Student: The target is an ImmA/IrrE family metallo-endopeptidase: MGYEEKAEELGVTIIDGYPPNGWWACYDPDTHTILRHVELAALQRRSSTWHELGHAYFRHVGCNPRQEAQASMWAARHLISPDAFVAAAQIDDDVIAIAHRLFVLPRDVRNFVKSLSFEEMLALRKRIGWGIP

The starting design is a 67-residue minibinder: PTPPPPAEEVARYLEKLFAMLERADPAEAEALFVKLEQGLGMMRLMPPDLLREYARRYREARRRWAQ

Backbone model:
Amino acid sequence: MGYEEKAEELGVTIIDGYPPNGWWACYDPDTHTILRHVELAALQRRSSTWHELGHAYFRHVGCNPRQEAQASMWAARHLISPDAFVAAAQIDDDVIAIAHRLFVLPRDVRNFVKSLSFEEMLALRKRIGWGIP
Amino acid sequence: PTPPPPAEEVARYLEKLFAMLERADPAEAEALFVKLEQGLGMMRLMPPDLLREYARRYREARRRWAQ
Repeated sequence: MGYEEKAEELGVTIIDGYPPNGWWACYDPDTHTILRHVELAALQRRSSTWHELGHAYFRHVGCNPRQEAQASMWAARHLISPDAFVAAAQIDDDVIAIAHRLFVLPRDVRNFVKSLSFEEMLALRKRIGWGIP
Repeated sequence: PTPPPPAEEVARYLEKLFAMLERADPAEAEALFVKLEQGLGMMRLMPPDLLREYARRYREARRRWAQ
């Protein structure tokens, strides 16, 4: 499911323009609108849109580290599937190499890992560490 | 909000992609060039000196691969 379908599901309006503070994108809870920078390349646009959809999903108001972490981890789970993560990590477990293969930003990979429970992490490490049958 | 990453984080990203390019086969090299180009886009909203240096390296690498 792409982010356009998720935005429709959540009733979010996405507009392209010029976010303040040099931001790539931001979410306005008063209008339920994501403002996205017109100059973003595809990689940046996809990653940024999913992050701001996280704020929309949780209906975040204001800005604090807990809300940012929650939105980032939610977005990473939509950007990255566990199966795709395992396949990429089996080739090269470097965070940047994984991000390259998954067409995401390195911070999306870090947030995906942060979103895993201890038991999920152990399960994925088992699949990654033994890429040979 | 989604801020751009710090310039040093983007630089580490680009450096790793350039390093991976040295070991790539042609199909992976093309995928890496797509990411390098988009990584240069991450620096577009930053001081232009770094952008120019990495853009030069990108063009030089493209030339080597075209041979």

How does it sit?

Tutor: Its N-terminal loop lies along the target's Trp24 strand. Helix 1 meets the target around Ile96 and Arg110, while helix 2 runs from target His100 toward Gln44. All structures and outcomes here are computed predictions, untested by experiment. Each mutant is compared with the parent, the best design so far.

Student: How does p.Gly41Ala look for binding?

Tutor: Unremarkable, with predicted binding about unchanged. Binder Gly41 in helix 2 grazes target Gln44, and the added methyl only brushes target Ala41 as well. The parent stays.

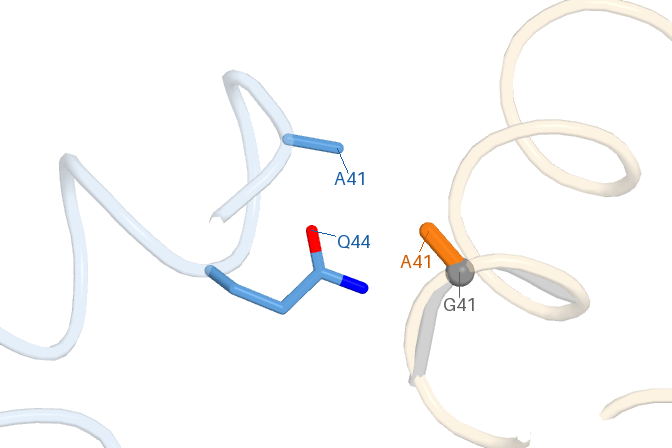
The p.Gly41Ala site beside target Ala41 and Gln44, with the old side chain gray, the new orange and target residues blue. Each close-up shows one of several predicted models, with close polar atoms joined by dashes; some don't hold up in repeat predictions, and the text doesn't count them.

Student: What would you expect from p.Lys16Tyr with p.Glu28Asn?

Tutor: Expect roughly unchanged binding. In helix 1, Lys16 rests against target Asp94 and Ile96, whereas tyrosine covers Ile96, Ala97 and His100. In helix 2, Asn28 gives up the salt bridge to target Arg101. Gains and losses may cancel, and neither mutation is kept.

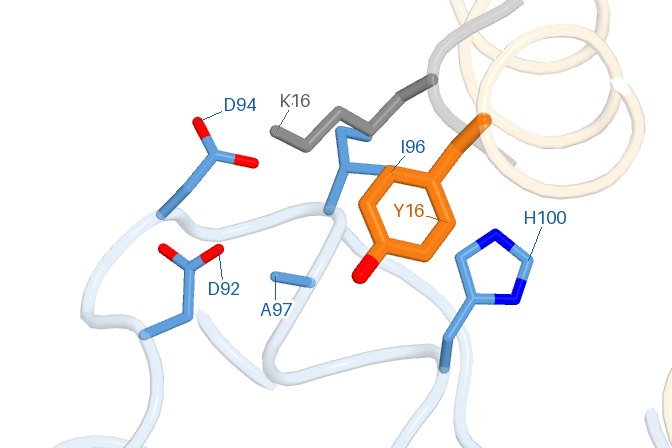
The p.Lys16Tyr site with target Asp94, Ile96, Ala97 and His100.

Student: Does p.Tyr13Phe with p.Arg44Glu strengthen the binder's hold?

Tutor: No, predicted binding gets far weaker. Phe13 in helix 1 keeps tyrosine's contacts with target Ile96 and Pro106. In helix 2, Glu44 loses arginine's light touch on target Glu39, and Gln38 loses two hydrogen bonds. Repulsion between the glutamates is plausible, but the missing hydroxyl could also matter.

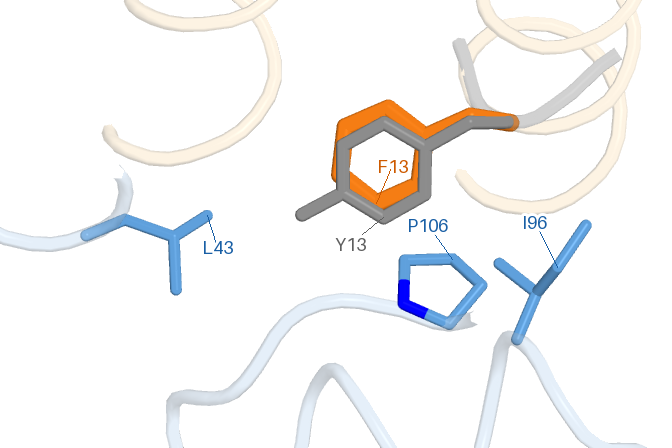
The p.Tyr13Phe site with target Leu43, Ile96 and Pro106.

Student: Should p.Leu32Ile bind worse than the parent?

Tutor: No, it is predicted to bind about the same, so the parent stays. Both side chains lean from helix 2 onto target His100, offering similar hydrophobic bulk.

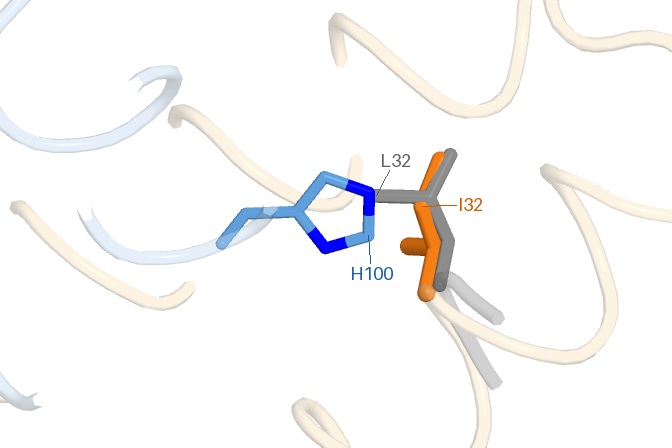
The p.Leu32Ile site with target His100.

Student: Does binding get worse or better with p.Arg12Tyr and p.Glu28Lys?

Tutor: Far worse, the predictions say. In the parent, Arg12 skims target Ile96 and Glu28 pairs with target Arg101. Lysine might repel that arginine, but the mutant cannot be placed reliably, and either mutation could be responsible.

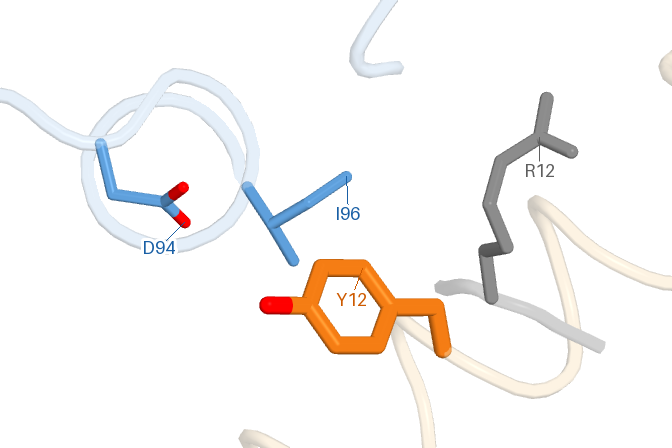
The p.Arg12Tyr site with target Asp94 and Ile96.

Student: How does p.Pro1Met with p.Thr2Ile look?

Tutor: Poor; modelled binding deteriorates sharply, leaving the pose uncertain. Binder Pro1 normally rests on target Trp23. Thr2 pairs its backbone with target Trp24 and Ala25, and its hydroxyl bonds to target Glu52. Isoleucine lacks that hydroxyl, which may unseat the loop, though the pair doesn't isolate it.

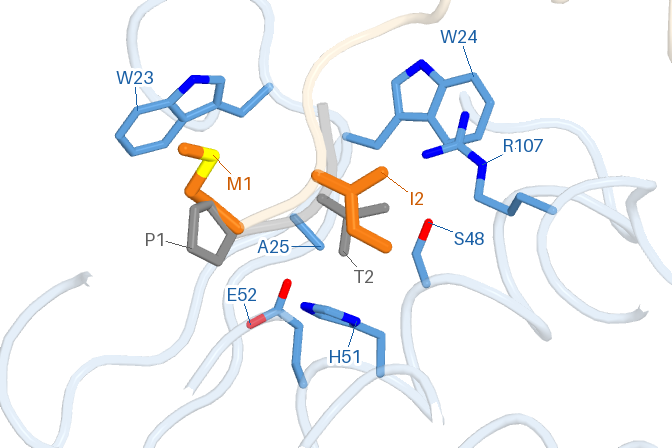
The p.Thr2Ile and p.Pro1Met sites with target Trp23, Trp24, Ala25, His51 and Glu52.

Student: What would you expect from p.Glu28Trp with p.Leu45Arg?

Tutor: Expect much weaker binding. Binder Trp28 lies against target Arg101 but cannot form a salt bridge. Further along helix 2, Arg45 loses leucine's contact with target His37, and Gln38 loses its hydrogen bond to target Leu43. The helix may be loosened at both ends.

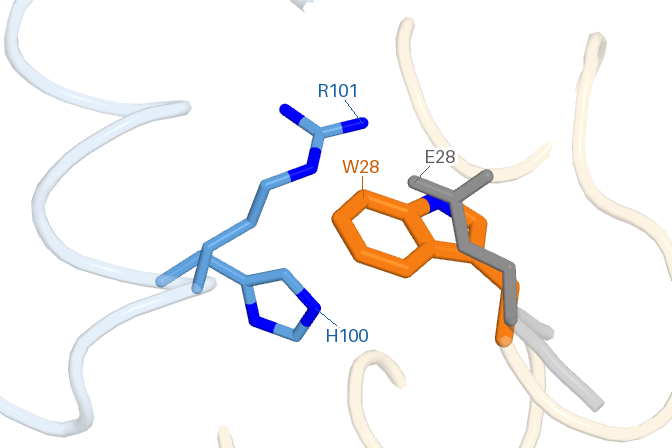
The p.Glu28Trp site with target His100 and Arg101.

Student: Does p.Leu32Val with p.Met42Leu strengthen the hold?

Tutor: No, predicted binding gets weaker. In helix 2, Val32 still meets target His100, and Leu42 keeps methionine's target partners, Trp24, Gln44 and Leu105. Binder Glu28 loses its salt bridge. The shorter side chains may fit less snugly, but the contacts don't settle the cause.

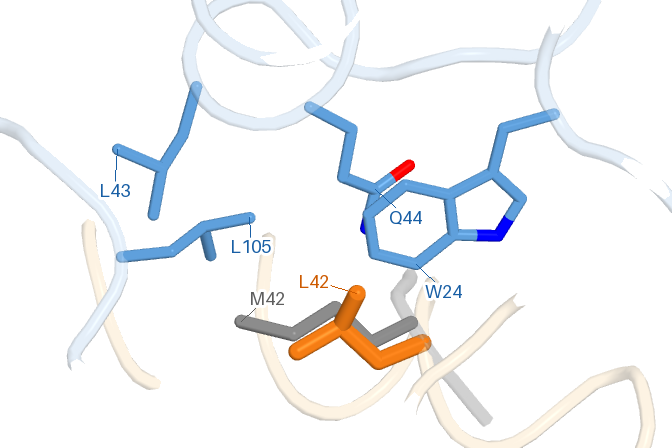
The p.Met42Leu site with target Trp24, Leu43, Gln44 and Leu105.

Student: Should p.Thr2Glu with p.Gln38Met bind worse than the parent?

Tutor: Yes, it is predicted to be far worse, with no dependable pose. Glutamate would bring a negative charge to where binder Thr2 bonds to target Glu52. Methionine lacks the amide through which binder Gln38 bonds to the backbone of target Leu43. Either could be costly.

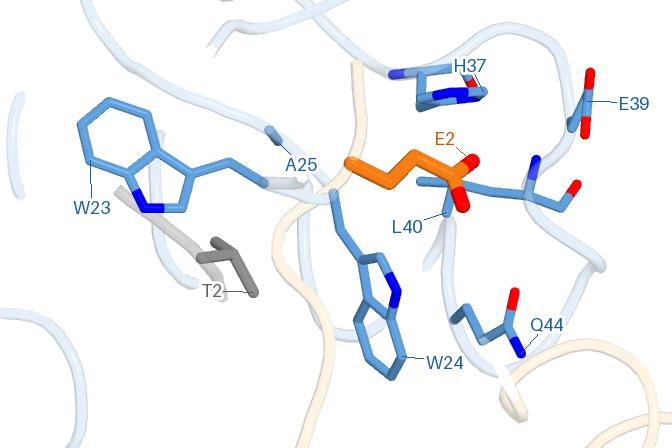
The p.Thr2Glu mutant laid onto the parent's pose, with target Trp23, Trp24, Ala25 and Gln44.

Student: Is binding worse or better with p.Glu9Leu and p.Ala31Met?

Tutor: Much worse, by prediction, and the binder's placement becomes unclear. Leucine cannot keep the salt bridge from Glu9 in helix 1 to target Arg110. Ala31 in helix 2 only grazes target His100, so I suspect the lost charge, though methionine could contribute.

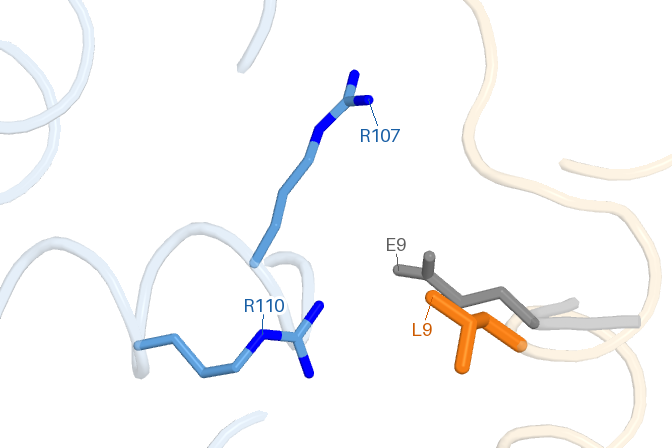
The p.Glu9Leu site with target Arg107 and Arg110.

Student: How do p.Leu32Ile and p.Gly41Ala look together?

Tutor: Promising: predicted binding improves, and this mutant becomes the parent. Binder Ile32 still meets target His100, and the new alanine brushes target Ala41 and Gln44. Binder Gln38 gains a hydrogen bond to the backbone of target Ala42 while losing one to Gln44. Neither mutation helps appreciably alone, so small effects on packing and helix stability may add up.

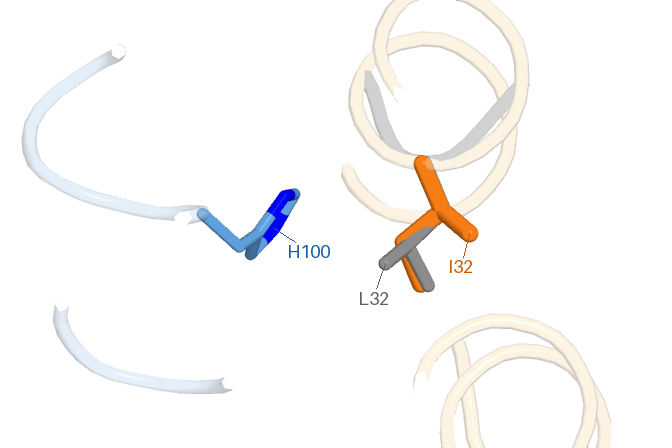
The p.Leu32Ile site with target His100.

Student: What would you expect from p.Glu9Ile?

Tutor: Expect far weaker binding, with no trustworthy pose. This time binder Glu9 changes alone. Both mutants with a hydrophobic residue here fare badly, suggesting that the charge pairing with target Arg110 matters.

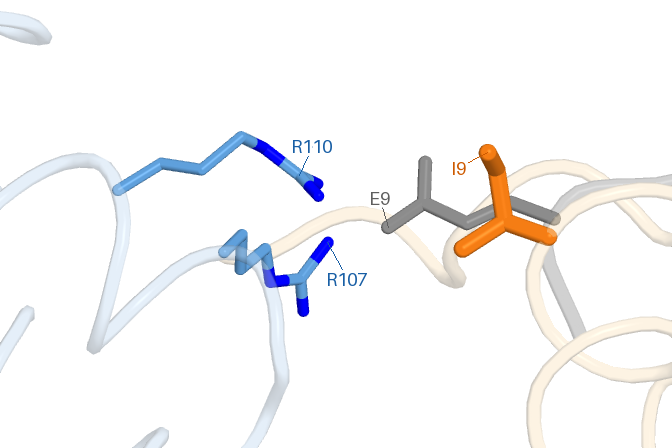
The p.Glu9Ile site with target Arg107 and Arg110.

Student: Does p.Leu17Thr strengthen the hold?

Tutor: No, predicted binding stays roughly where it was, and Leu17 remains in helix 1. Threonine keeps the contact with target His100 and adds a hydrogen bond to it. However, binder Ile32 leaves that histidine and binder Met20 leaves target Ala97, perhaps offsetting the gain.

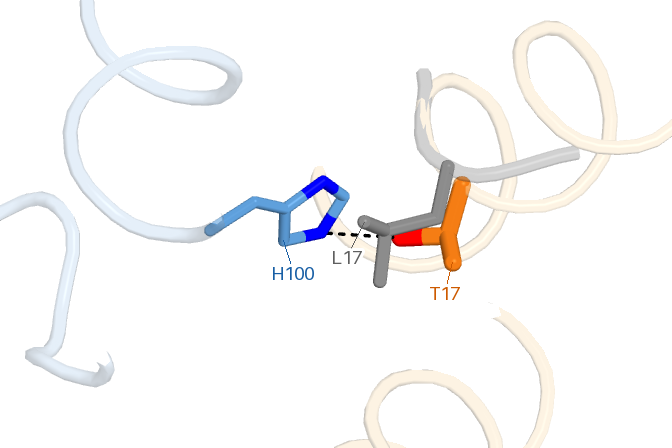
The p.Leu17Thr site with target His100.

Student: Should p.Lys35Asn bind worse than the parent?

Tutor: No, it is predicted to bind better, and it is carried forward. Lys35 in helix 2 bonds to both the backbone and side chain of target His100 and lies against Phe103. Asparagine keeps the side-chain bond and the Phe103 contact. Nothing is added, so the contacts don't explain the gain; a short, neutral residue may suit a patch near target Arg101.

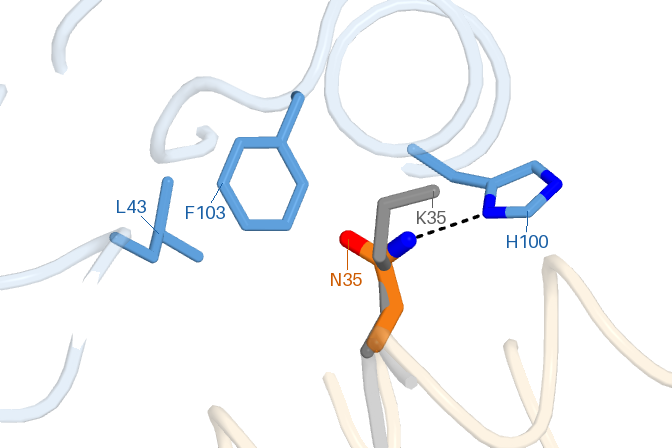
The p.Lys35Asn site with target Leu43, His100 and Phe103.

Student: Does binding get worse or better with p.Asn35Ser and p.Arg52Pro?

Tutor: Better, the predictions say, and both join the parent. Binder Ser35 keeps the hydrogen bond to target His100 and nestles against it instead of Phe103, while binder Glu28 loses its salt bridge. Position 52 in helix 3 has no lasting target contact before or after. Serine may fit more neatly, or proline may reshape the binder; the two effects can't be separated.

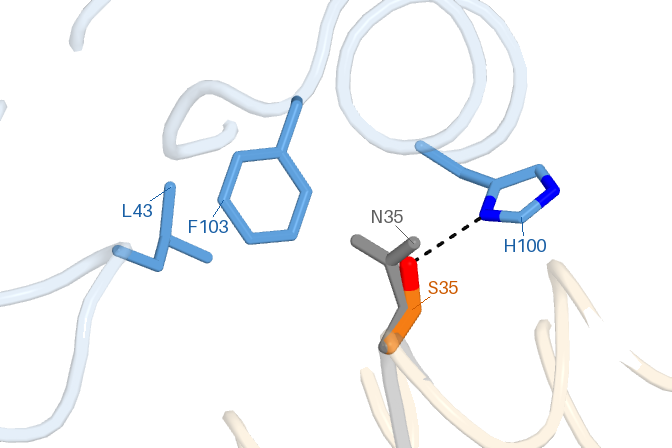
The p.Asn35Ser site with target Leu43, His100 and Phe103.

Student: How does p.Arg12Ala with p.Ile32Leu look?

Tutor: Unremarkable, with modelled binding about unchanged, so neither is kept. Binder Ala12 skims target Ile96 as arginine does, and Leu32 still meets target His100, though binder Met20 slips off it. Isoleucine's advantage, if any, seems to depend on its surroundings.

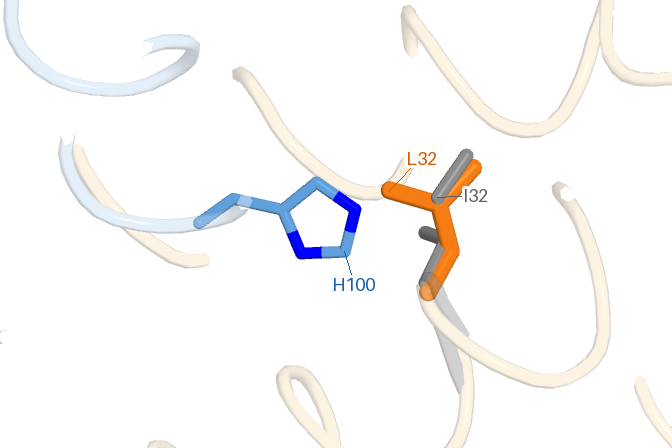
The p.Ile32Leu site with target His100.

Student: What would you expect from p.Pro1Met with p.Ala31Arg?

Tutor: Expect roughly unchanged binding, and the same parent. Binder Met1 keeps proline's contacts with target Trp23 and His51 and adds His55, Cys63 and Glu68. Binder Arg31, like alanine, hardly reaches target His100. Methionine's being tolerated here points to p.Thr2Ile as the likelier problem in the earlier pair.

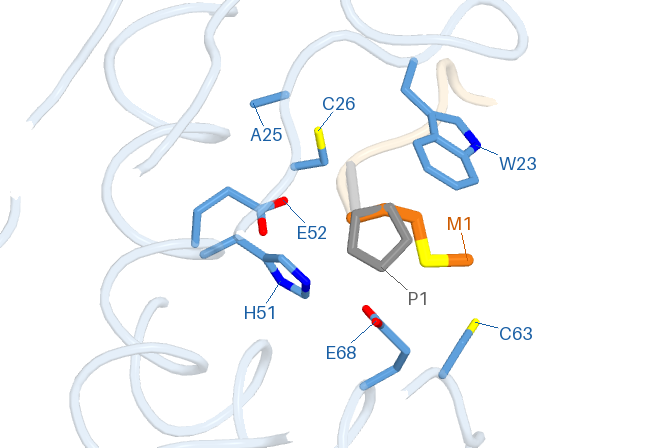
The p.Pro1Met site with target Trp23, His51, Cys63 and Glu68.

Student: Does p.Pro1Arg strengthen the hold?

Tutor: No, predicted binding stays about level. Binder Arg1 still rests on target Trp23, and its backbone bonds to target Glu52, His55 and Glu68 as well as His51. Those bonds need no particular side chain, which may explain this position's tolerance.

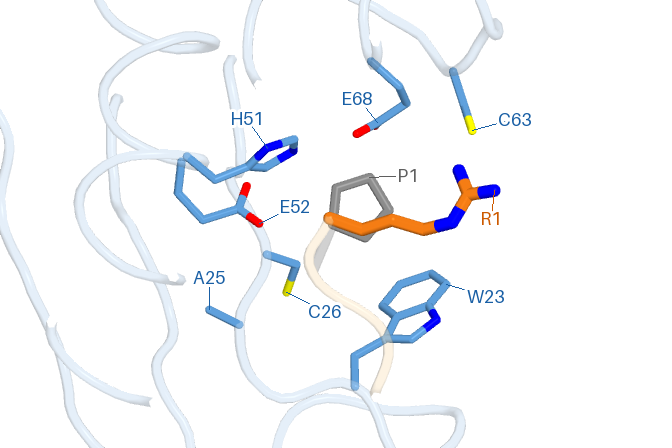
The p.Pro1Arg site with target Trp23, His51, Glu52 and Glu68.

Student: Which design comes out best?

Tutor: The one carrying p.Leu32Ile, p.Lys35Ser, p.Gly41Ala and p.Arg52Pro relative to the start: PTPPPPAEEVARYLEKLFAMLERADPAEAEAIFVSLEQGLAMMRLMPPDLLPEYARRYREARRRWAQ

It is predicted to bind far better than the starting design, with a confidently modelled interface.

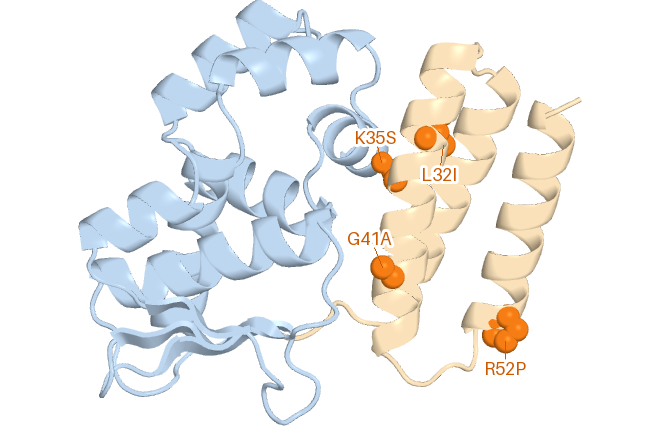
The final complex, with the target pale blue, the binder pale orange and side chains that differ from the start as orange spheres.

Student: So what does this target want from a binder?

Tutor: The predictions favor an acidic residue at binder position 9, facing target Arg110. They also favor keeping Thr2, with its hydroxyl on target Glu52; Gln38, with its amide on the target backbone at Ala42 and Leu43; and flexible Met42 against target Trp24 and Leu105. Support for those three comes from paired mutations.

Around target His100, they favor a small, neutral hydrogen-bonding residue at binder position 35 and an aliphatic one at 32, where isoleucine helps together with alanine at 41. Binder Pro52 is supported only alongside Ser35. Positions 1 and 17 tolerate the substitutions tried, and Glu28's salt bridge appears dispensable.

The predictions argue against a hydrophobic residue at binder position 9 and, less directly, against bulkier residues at 2, charge reversals at 28 or 44, and arginine at 45. They give no reason to prefer a mutant merely because it makes more contacts.